The surface this binder covers is a run of strands, bordered by helices and loops, on a DUF4286 domain-containing protein from Bacteroidales. Every structure and every conclusion about binding here comes from computation, not measurement.

The target: MHLINTSFHAAKPIADAIIGDVRTILMPLMTGSSLFTDIVMAEILVEVDPDCKSFTLQGKADDLNKAMEWFQHEGQEFFNGLHRRYGQNVVYFTTPMRII

The starting binder, 76 residues long: SDEEIADFLESQLRRILENAREAGADERRKRRIARAIRRDLYFALLEANGGDGDGDPELVEMVEKLIPDFLRELFQ

Predicted structure:
């Protein structure tokens, strides 16, 4: 079992909009893929930049390779949309982890 | 596999670098990116080391190399 963690680092004025998009678009796409369970979003309280808000989206996955591929293909359209709208005001990074 | 995980991480780092170059990111934006991604990579590194059991030393080595390579390219 793996935990797939995606961190979003967003400029504060657009952070709430991105949180909304993740909740209403990305999380339903992950649910619909049947690759992820226990999907949760959380704010990262340890601040690395006072002008930014950081938050994470996590999902459990049995098949790590399919989960990574999903983020590179099906999920990529969502991320391309973020980049198109917000450019450098959002940075995102997906990290696979093993549940121990 | 460890190599597939490292390739997945590296491909995202390359995307971040390309996006910063295309946008003409200044030094302040580069430092913001560096702080955020270093934290994310160090978090992944701590998880790869495991808790009480054997970590994955091969994956740890791969991730540890990605950090300085990313920072070097970001600031060049």

The binder's first helix lies along target strand residues Val91 to Pro96 and reaches the neighboring helices. Its second helix crosses target Ser7, His9 and Phe93 and meets an acidic loop bearing Asp49 and Asp51. Each step makes a pair of mutations in the binder and is compared with the baseline, the best design so far.

Problem. True or false: Phe8 to Ile with Asn19 to Tyr is predicted to favor binding.

Solution. False; it is predicted to disfavor binding strongly. Phe8 sits in a largely nonpolar patch formed by target Met68, Phe71, Gln72, Thr94 and Pro96, while Asn19 touches target His83. The mutant cannot be placed reliably, so its contacts are unknown.

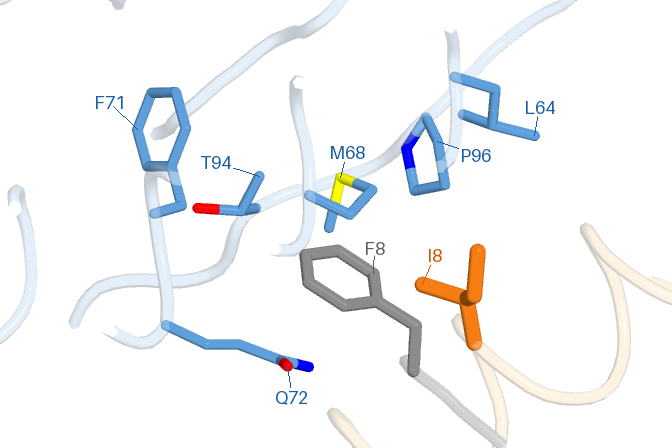
Phe8 to Ile near target Met68, Phe71 and Pro96, with the old side chain gray, the new one orange and target residues blue. Dashes in these pictures mark polar contacts in a single prediction; the description keeps to bonds found in a majority of the models.

Problem. Should Phe8 to Leu with Gly51 to Trp be considered a gain-of-binding variant?

Solution. No, it is predicted to lose heavily, with no dependable pose. Gly51 is a loop residue without steady target contact. Leucine keeps the greasy character of Phe8 but not its broad ring, which may matter.

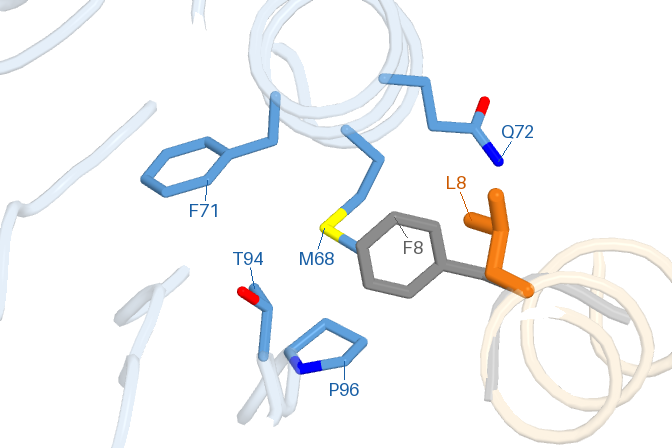
Phe8 to Leu beside target Met68, Phe71 and Pro96.

Problem. Would the binder be expected to bind better or worse after Phe8 to Gln with Arg32 to Leu?

Solution. Much worse, apparently. Gln8 touches target Met68 and hydrogen-bonds to Gln72 but lets go of Phe71, Thr94 and Pro96. On the second helix, Leu32 rests against target Asp49 and Cys52 but cannot form arginine's salt bridges to Asp49 and Asp51. Either loss could contribute.

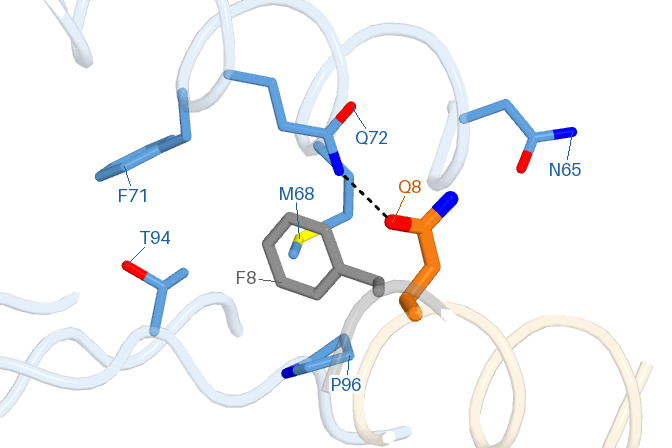
Phe8 to Gln with target Met68, Phe71 and Gln72.

Problem. Would Ile16 to Trp with Asp40 to Asn likely compromise the binder's hold?

Solution. Yes, the predicted hold weakens. Trp16 keeps target Val91 and adds Tyr92, but binder Arg15 loses Tyr92, perhaps crowded out. Asp40 hydrogen-bonds to target Ser7 and His9, whereas Asn40 keeps the serine and loses the histidine.

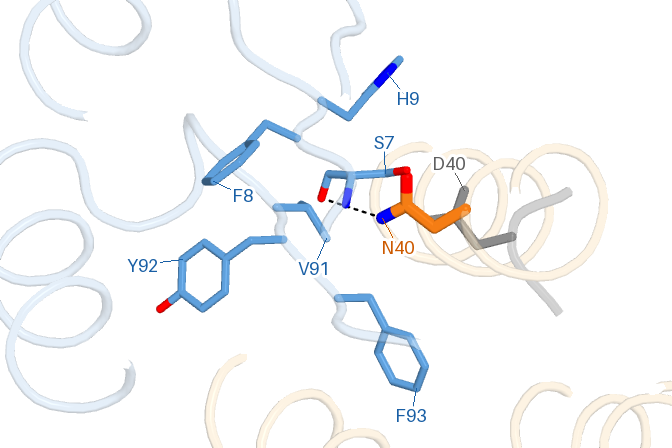
Asp40 to Asn facing target Ser7, His9 and Phe93.

Problem. Does Phe8 to Ile with Leu13 to Phe leave predicted binding intact?

Solution. No, it impairs it severely, and no trustworthy pose emerges. Leu13 is among the nonpolar side chains gathered around target Phe93. A ring may be too bulky there, but the loss of binder Phe8 could equally be responsible.

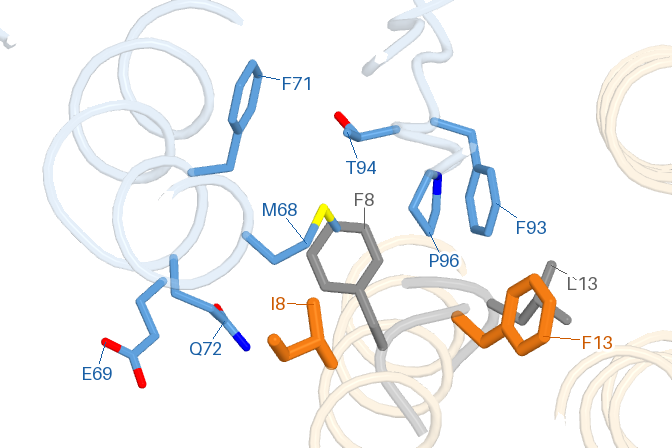
Phe8 to Ile and Leu13 to Phe near target Met68, Phe71 and Phe93.

Problem. Classify the effect of Arg29 to Phe with Leu41 to Lys on predicted affinity: enhancing, neutral, or detrimental?

Solution. Strongly detrimental. Phe29 spreads over target Gln88, Asn89 and Val91 but gives up arginine's hydrogen bond to the Gln88 backbone. Leu41 leans on target Phe93, whereas Lys41 makes no lasting contact; a charge probably suits that oily cluster poorly. Binder Arg15 also loses target Tyr92.

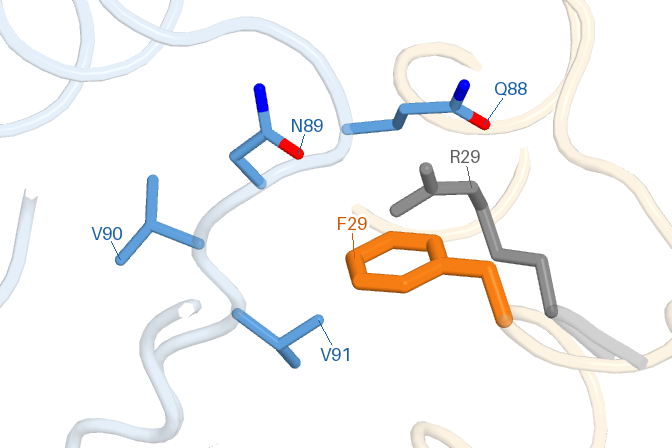
Arg29 to Phe beside target Gln88, Asn89 and Val91.

Problem. True or false: Leu13 to Asn with Asp40 to Glu is predicted to favor binding.

Solution. False; it is predicted to disfavor binding sharply, leaving the pose uncertain. Asparagine replaces a nonpolar partner of target Phe93 with a polar one. Glutamate keeps the charge of Asp40, but its extra length may overshoot target Ser7 and His9.

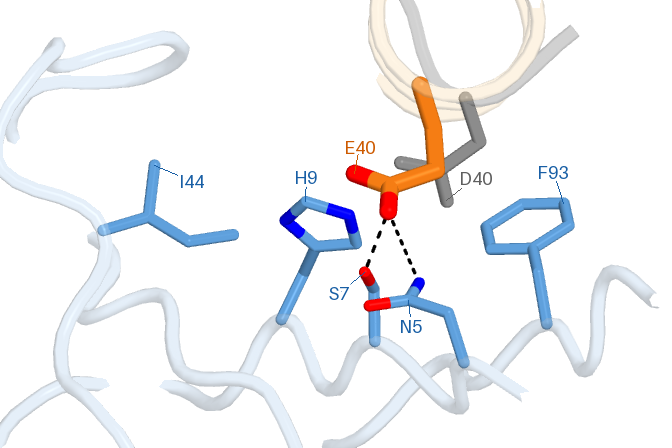
Asp40 to Glu near target Ser7, His9 and Phe93.

Problem. Should Phe8 to Leu with Arg32 to Glu be considered a gain-of-binding variant?

Solution. No, a large loss is predicted, again without a credible pose. Besides removing the ring at position 8, this step puts a negative charge where arginine pairs with target Asp49 and Asp51, so repulsion is plausible.

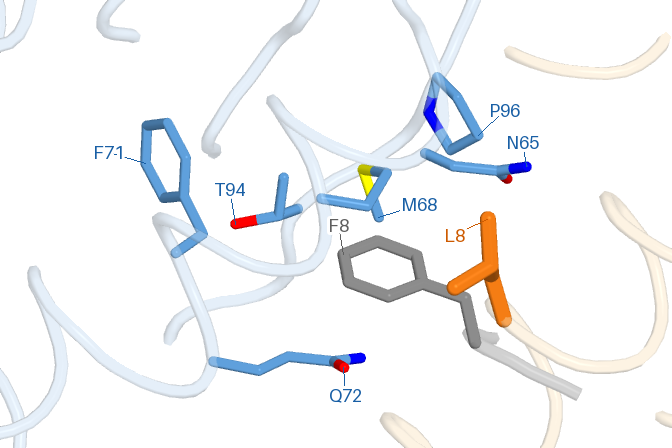
Phe8 to Leu among target Met68, Phe71 and Thr94.

Problem. Would the binder be expected to bind better or worse after Gln12 to Met with Arg15 to His?

Solution. Far worse, apparently, with no settled placement. Gln12 and Arg15 hydrogen-bond to the target backbone at Thr94 and Tyr92, respectively. Methionine has no equivalent polar group and histidine lacks arginine's reach, so the first helix may lose its grip on this strand.

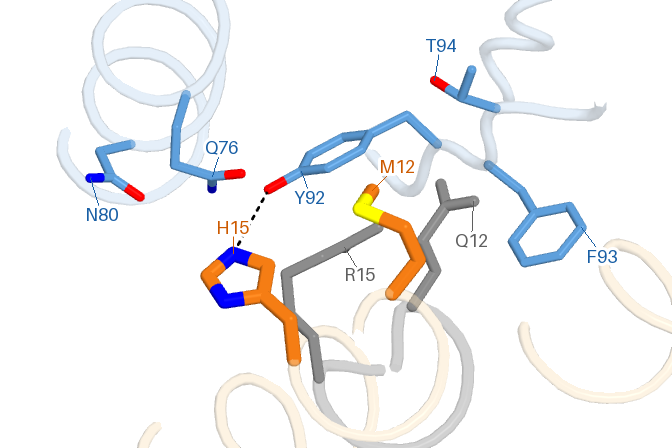
Gln12 to Met and Arg15 to His along target Tyr92, Phe93 and Thr94.

Problem. Would Phe8 to Leu with Arg35 to Leu likely compromise the binder's hold?

Solution. Yes, the predicted hold weakens greatly. Leu8 reaches target Met68 and Pro96 but misses Phe71, Gln72 and Thr94, suggesting that it underfills the patch. Leu35 merely brushes target Val48, whereas arginine bonds to that residue's backbone and forms a salt bridge with Asp49.

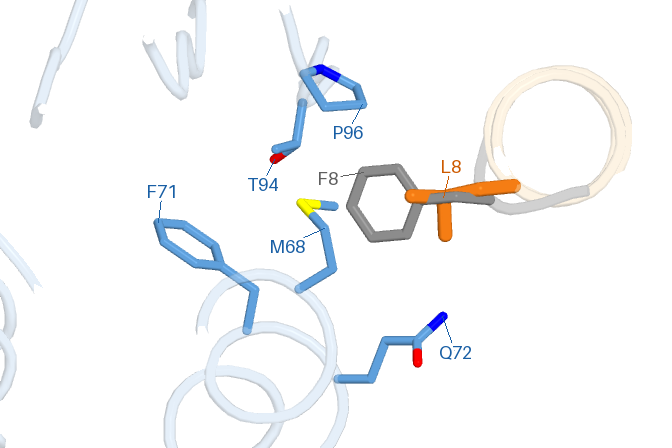
Phe8 to Leu against target Met68 and Pro96.

Problem. Does Arg32 to Lys with Ile37 to Tyr leave predicted binding intact?

Solution. No, it impairs it badly. Lys32 keeps the charge yet only grazes target Asp49, and its salt bridges vanish. Tyr37 meets target Phe93 as isoleucine does, but binder Leu9 loses Phe93 and Arg15 loses Tyr92. The larger ring may be unsettling the first helix.

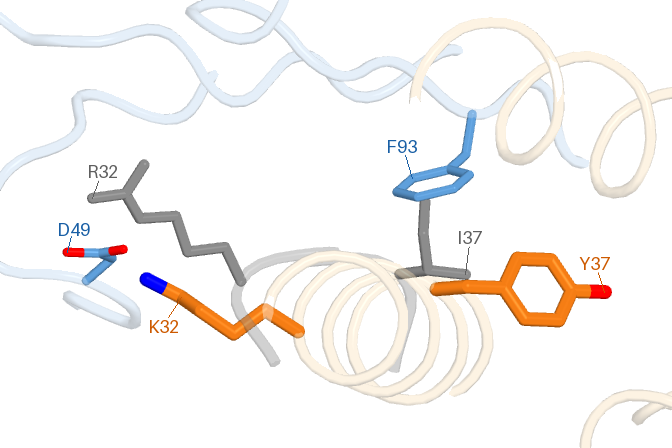
Arg32 to Lys and Ile37 to Tyr near target Asp49 and Phe93, with the old binder laid onto the new pose.

Problem. Classify the effect of Ile16 to Leu with Arg35 to Gln on predicted affinity: enhancing, neutral, or detrimental?

Solution. Detrimental. Ile16 sits against target Val91, while leucine only skims Val91, Tyr92 and Phe93. Gln35 touches target Val48 but forfeits the backbone hydrogen bond and the Asp49 salt bridge. Both shape and charge may count.

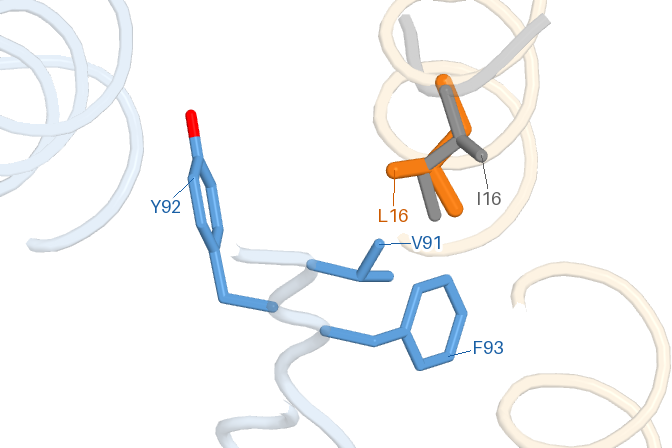
Ile16 to Leu over target Val91, Tyr92 and Phe93.

Problem. True or false: Ala23 to Asp with Phe43 to Leu is predicted to favor binding.

Solution. True, and both mutations enter the baseline. Asp23, on the first helix, keeps alanine's contact with target Gln88 and adds a hydrogen bond to His83. On the second helix, Phe43 hardly reaches target Met97, whereas the more flexible leucine settles against Thr95 and Met97. Either could explain the gain.

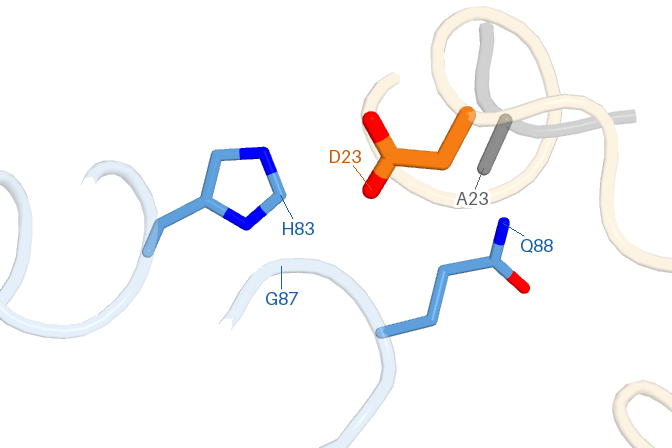
Ala23 to Asp beside target His83, Gly87 and Gln88.

Problem. Should Glu22 to Gln with Glu47 to Asn be considered a gain-of-binding variant?

Solution. Yes, it gains predicted binding, and both are carried forward. Position 22 has no steady target contact either way. Asn47, like the glutamate, touches target Met97 and bonds to the Arg98 backbone. The backbone of binder Asp54 gains a hydrogen bond to Arg98, but the mutated residues' own contacts do not explain the result.

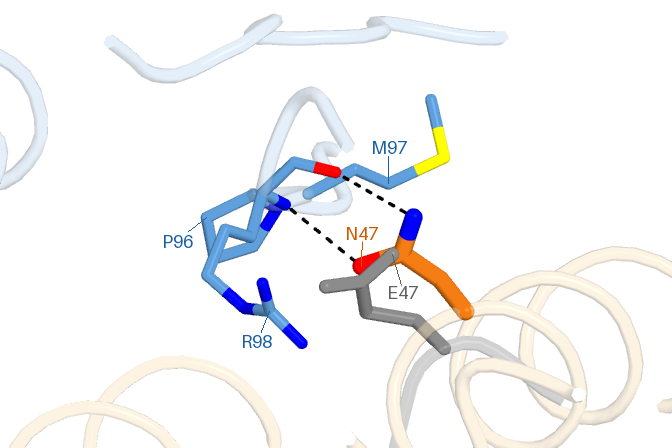
Glu47 to Asn near target Pro96, Met97 and Arg98.

Problem. Would the binder be expected to bind better or worse after Glu4 to Arg with Phe8 to Tyr?

Solution. Worse, apparently. Arg4 preserves the hydrogen bond to target Asn65. Tyr8 keeps most of the ring's contacts but loses target Phe71, perhaps because a hydroxyl fits poorly there. The recently gained bonds to target His83 and from binder Asp54 also disappear.

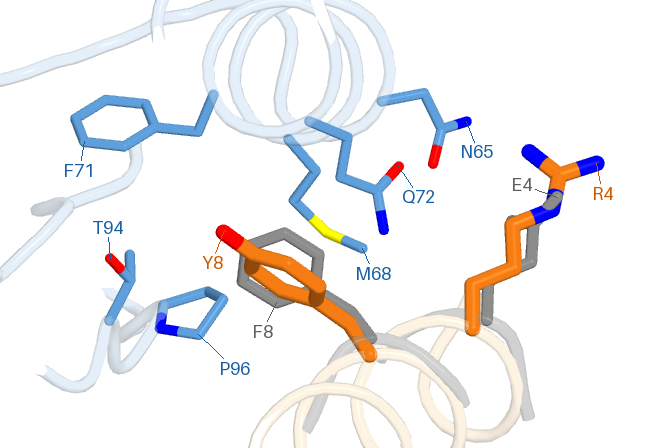
Phe8 to Tyr and Glu4 to Arg with target Asn65, Met68 and Phe71.

Problem. Would Arg29 to Gln with Arg39 to Phe likely compromise the binder's hold?

Solution. Unlikely; the hold is predicted to tighten, and both join the baseline. Gln29 drops arginine's hydrogen bonds to target Gln88 and Asn89. Phe39 trades bonds to the target's Val46 backbone and Ser54 for contact with Ile44, while keeping Val48. Covering those nonpolar side chains may outweigh the polar losses, which include the salt bridge between binder Arg32 and target Asp49.

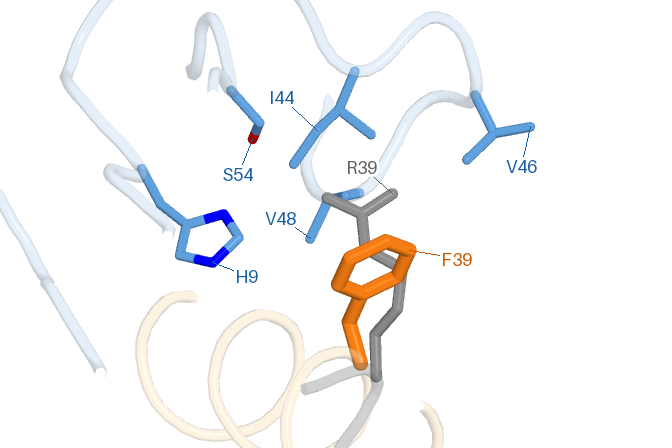
Arg39 to Phe near target Ile44, Val46, Val48 and Ser54.

Problem. Does Ile33 to His with Asp40 to Tyr leave predicted binding intact?

Solution. No, it impairs it greatly. His33 turns a glancing contact with target Gln88 into a hydrogen bond. Tyr40 bonds to the target's His9 backbone but loses aspartate's bonds to the Ser7 and His9 side chains. Binder Phe39 also leaves target Ile44, so the added bulk may shift the helix.

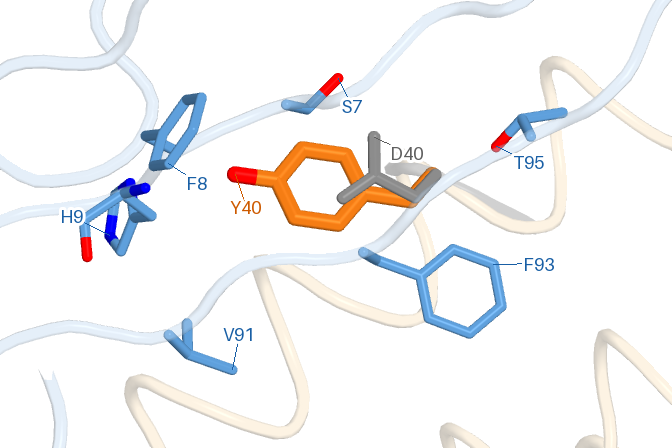
Asp40 to Tyr facing target Ser7, His9 and Phe93.

Problem. Classify the effect of Ala44 to Gly with Pro57 to Leu on predicted affinity: enhancing, neutral, or detrimental?

Solution. Detrimental. Position 44 only brushes target Thr95 before and after, and position 57, on the third helix, has no steady contact. Binder Asp54 loses its bond to target Arg98. The contacts explain little, though glycine may loosen the second helix.

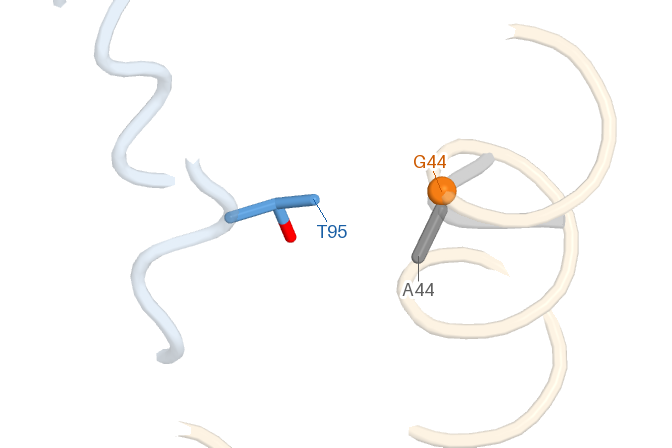
Ala44 to Gly next to target Thr95.

Problem. True or false: Arg35 to His with Gly55 to Trp is predicted to favor binding.

Solution. False; it is predicted to disfavor binding. His35 touches target Val48 and hydrogen-bonds to Asp49, but the salt bridge is gone. Trp55 finds no steady contact and may distort its loop, since neighboring Asp54 loses target Arg98.

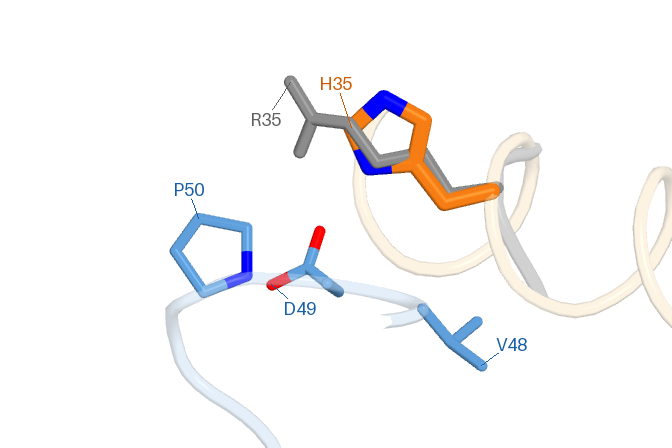
Arg35 to His beside target Val48, Asp49 and Pro50.

The best design carries Glu22 to Gln, Ala23 to Asp, Arg29 to Gln, Arg39 to Phe, Phe43 to Leu and Glu47 to Asn. It is predicted to bind far better than the starting binder, with a confidently modelled interface.

Its sequence: SDEEIADFLESQLRRILENARQDGADERQKRRIARAIRFDLYLALLNANGGDGDGDPELVEMVEKLIPDFLRELFQ

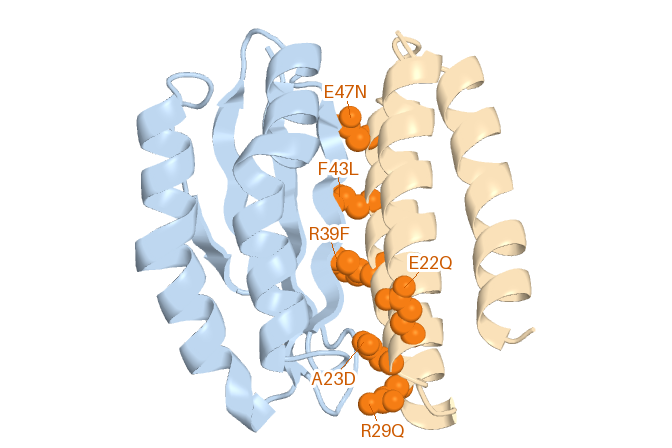
The whole final complex, target pale blue and binder pale orange, with side chains that differ from the start as orange spheres.

What does this target want? Because the mutations come in pairs, each preference is an inference. The predictions favor phenylalanine at binder position 8, filling the patch around target Met68, Phe71 and Pro96; every step that replaces it fares worse. They favor aliphatic side chains around target Phe93, from Leu9, Leu13, Ile37 and Leu41, with Ile16 nearby. Nonpolar Phe39 over target Ile44 and Val48, and Leu43 against Met97, extend that coverage.

Among polar contacts, the predictions favor Gln12 and Arg15 bonding to the target strand's backbone, a short Asp40 facing target Ser7 and His9, and Asp23 beside target His83. Arginine is preferred at positions 32 and 35, by the acidic loop, although only Arg35 of the two retains a salt bridge. They disfavor charge or extra bulk in the cluster around target Phe93, tryptophan in place of the binder's loop glycines, and trusting a swap merely because it looks conservative.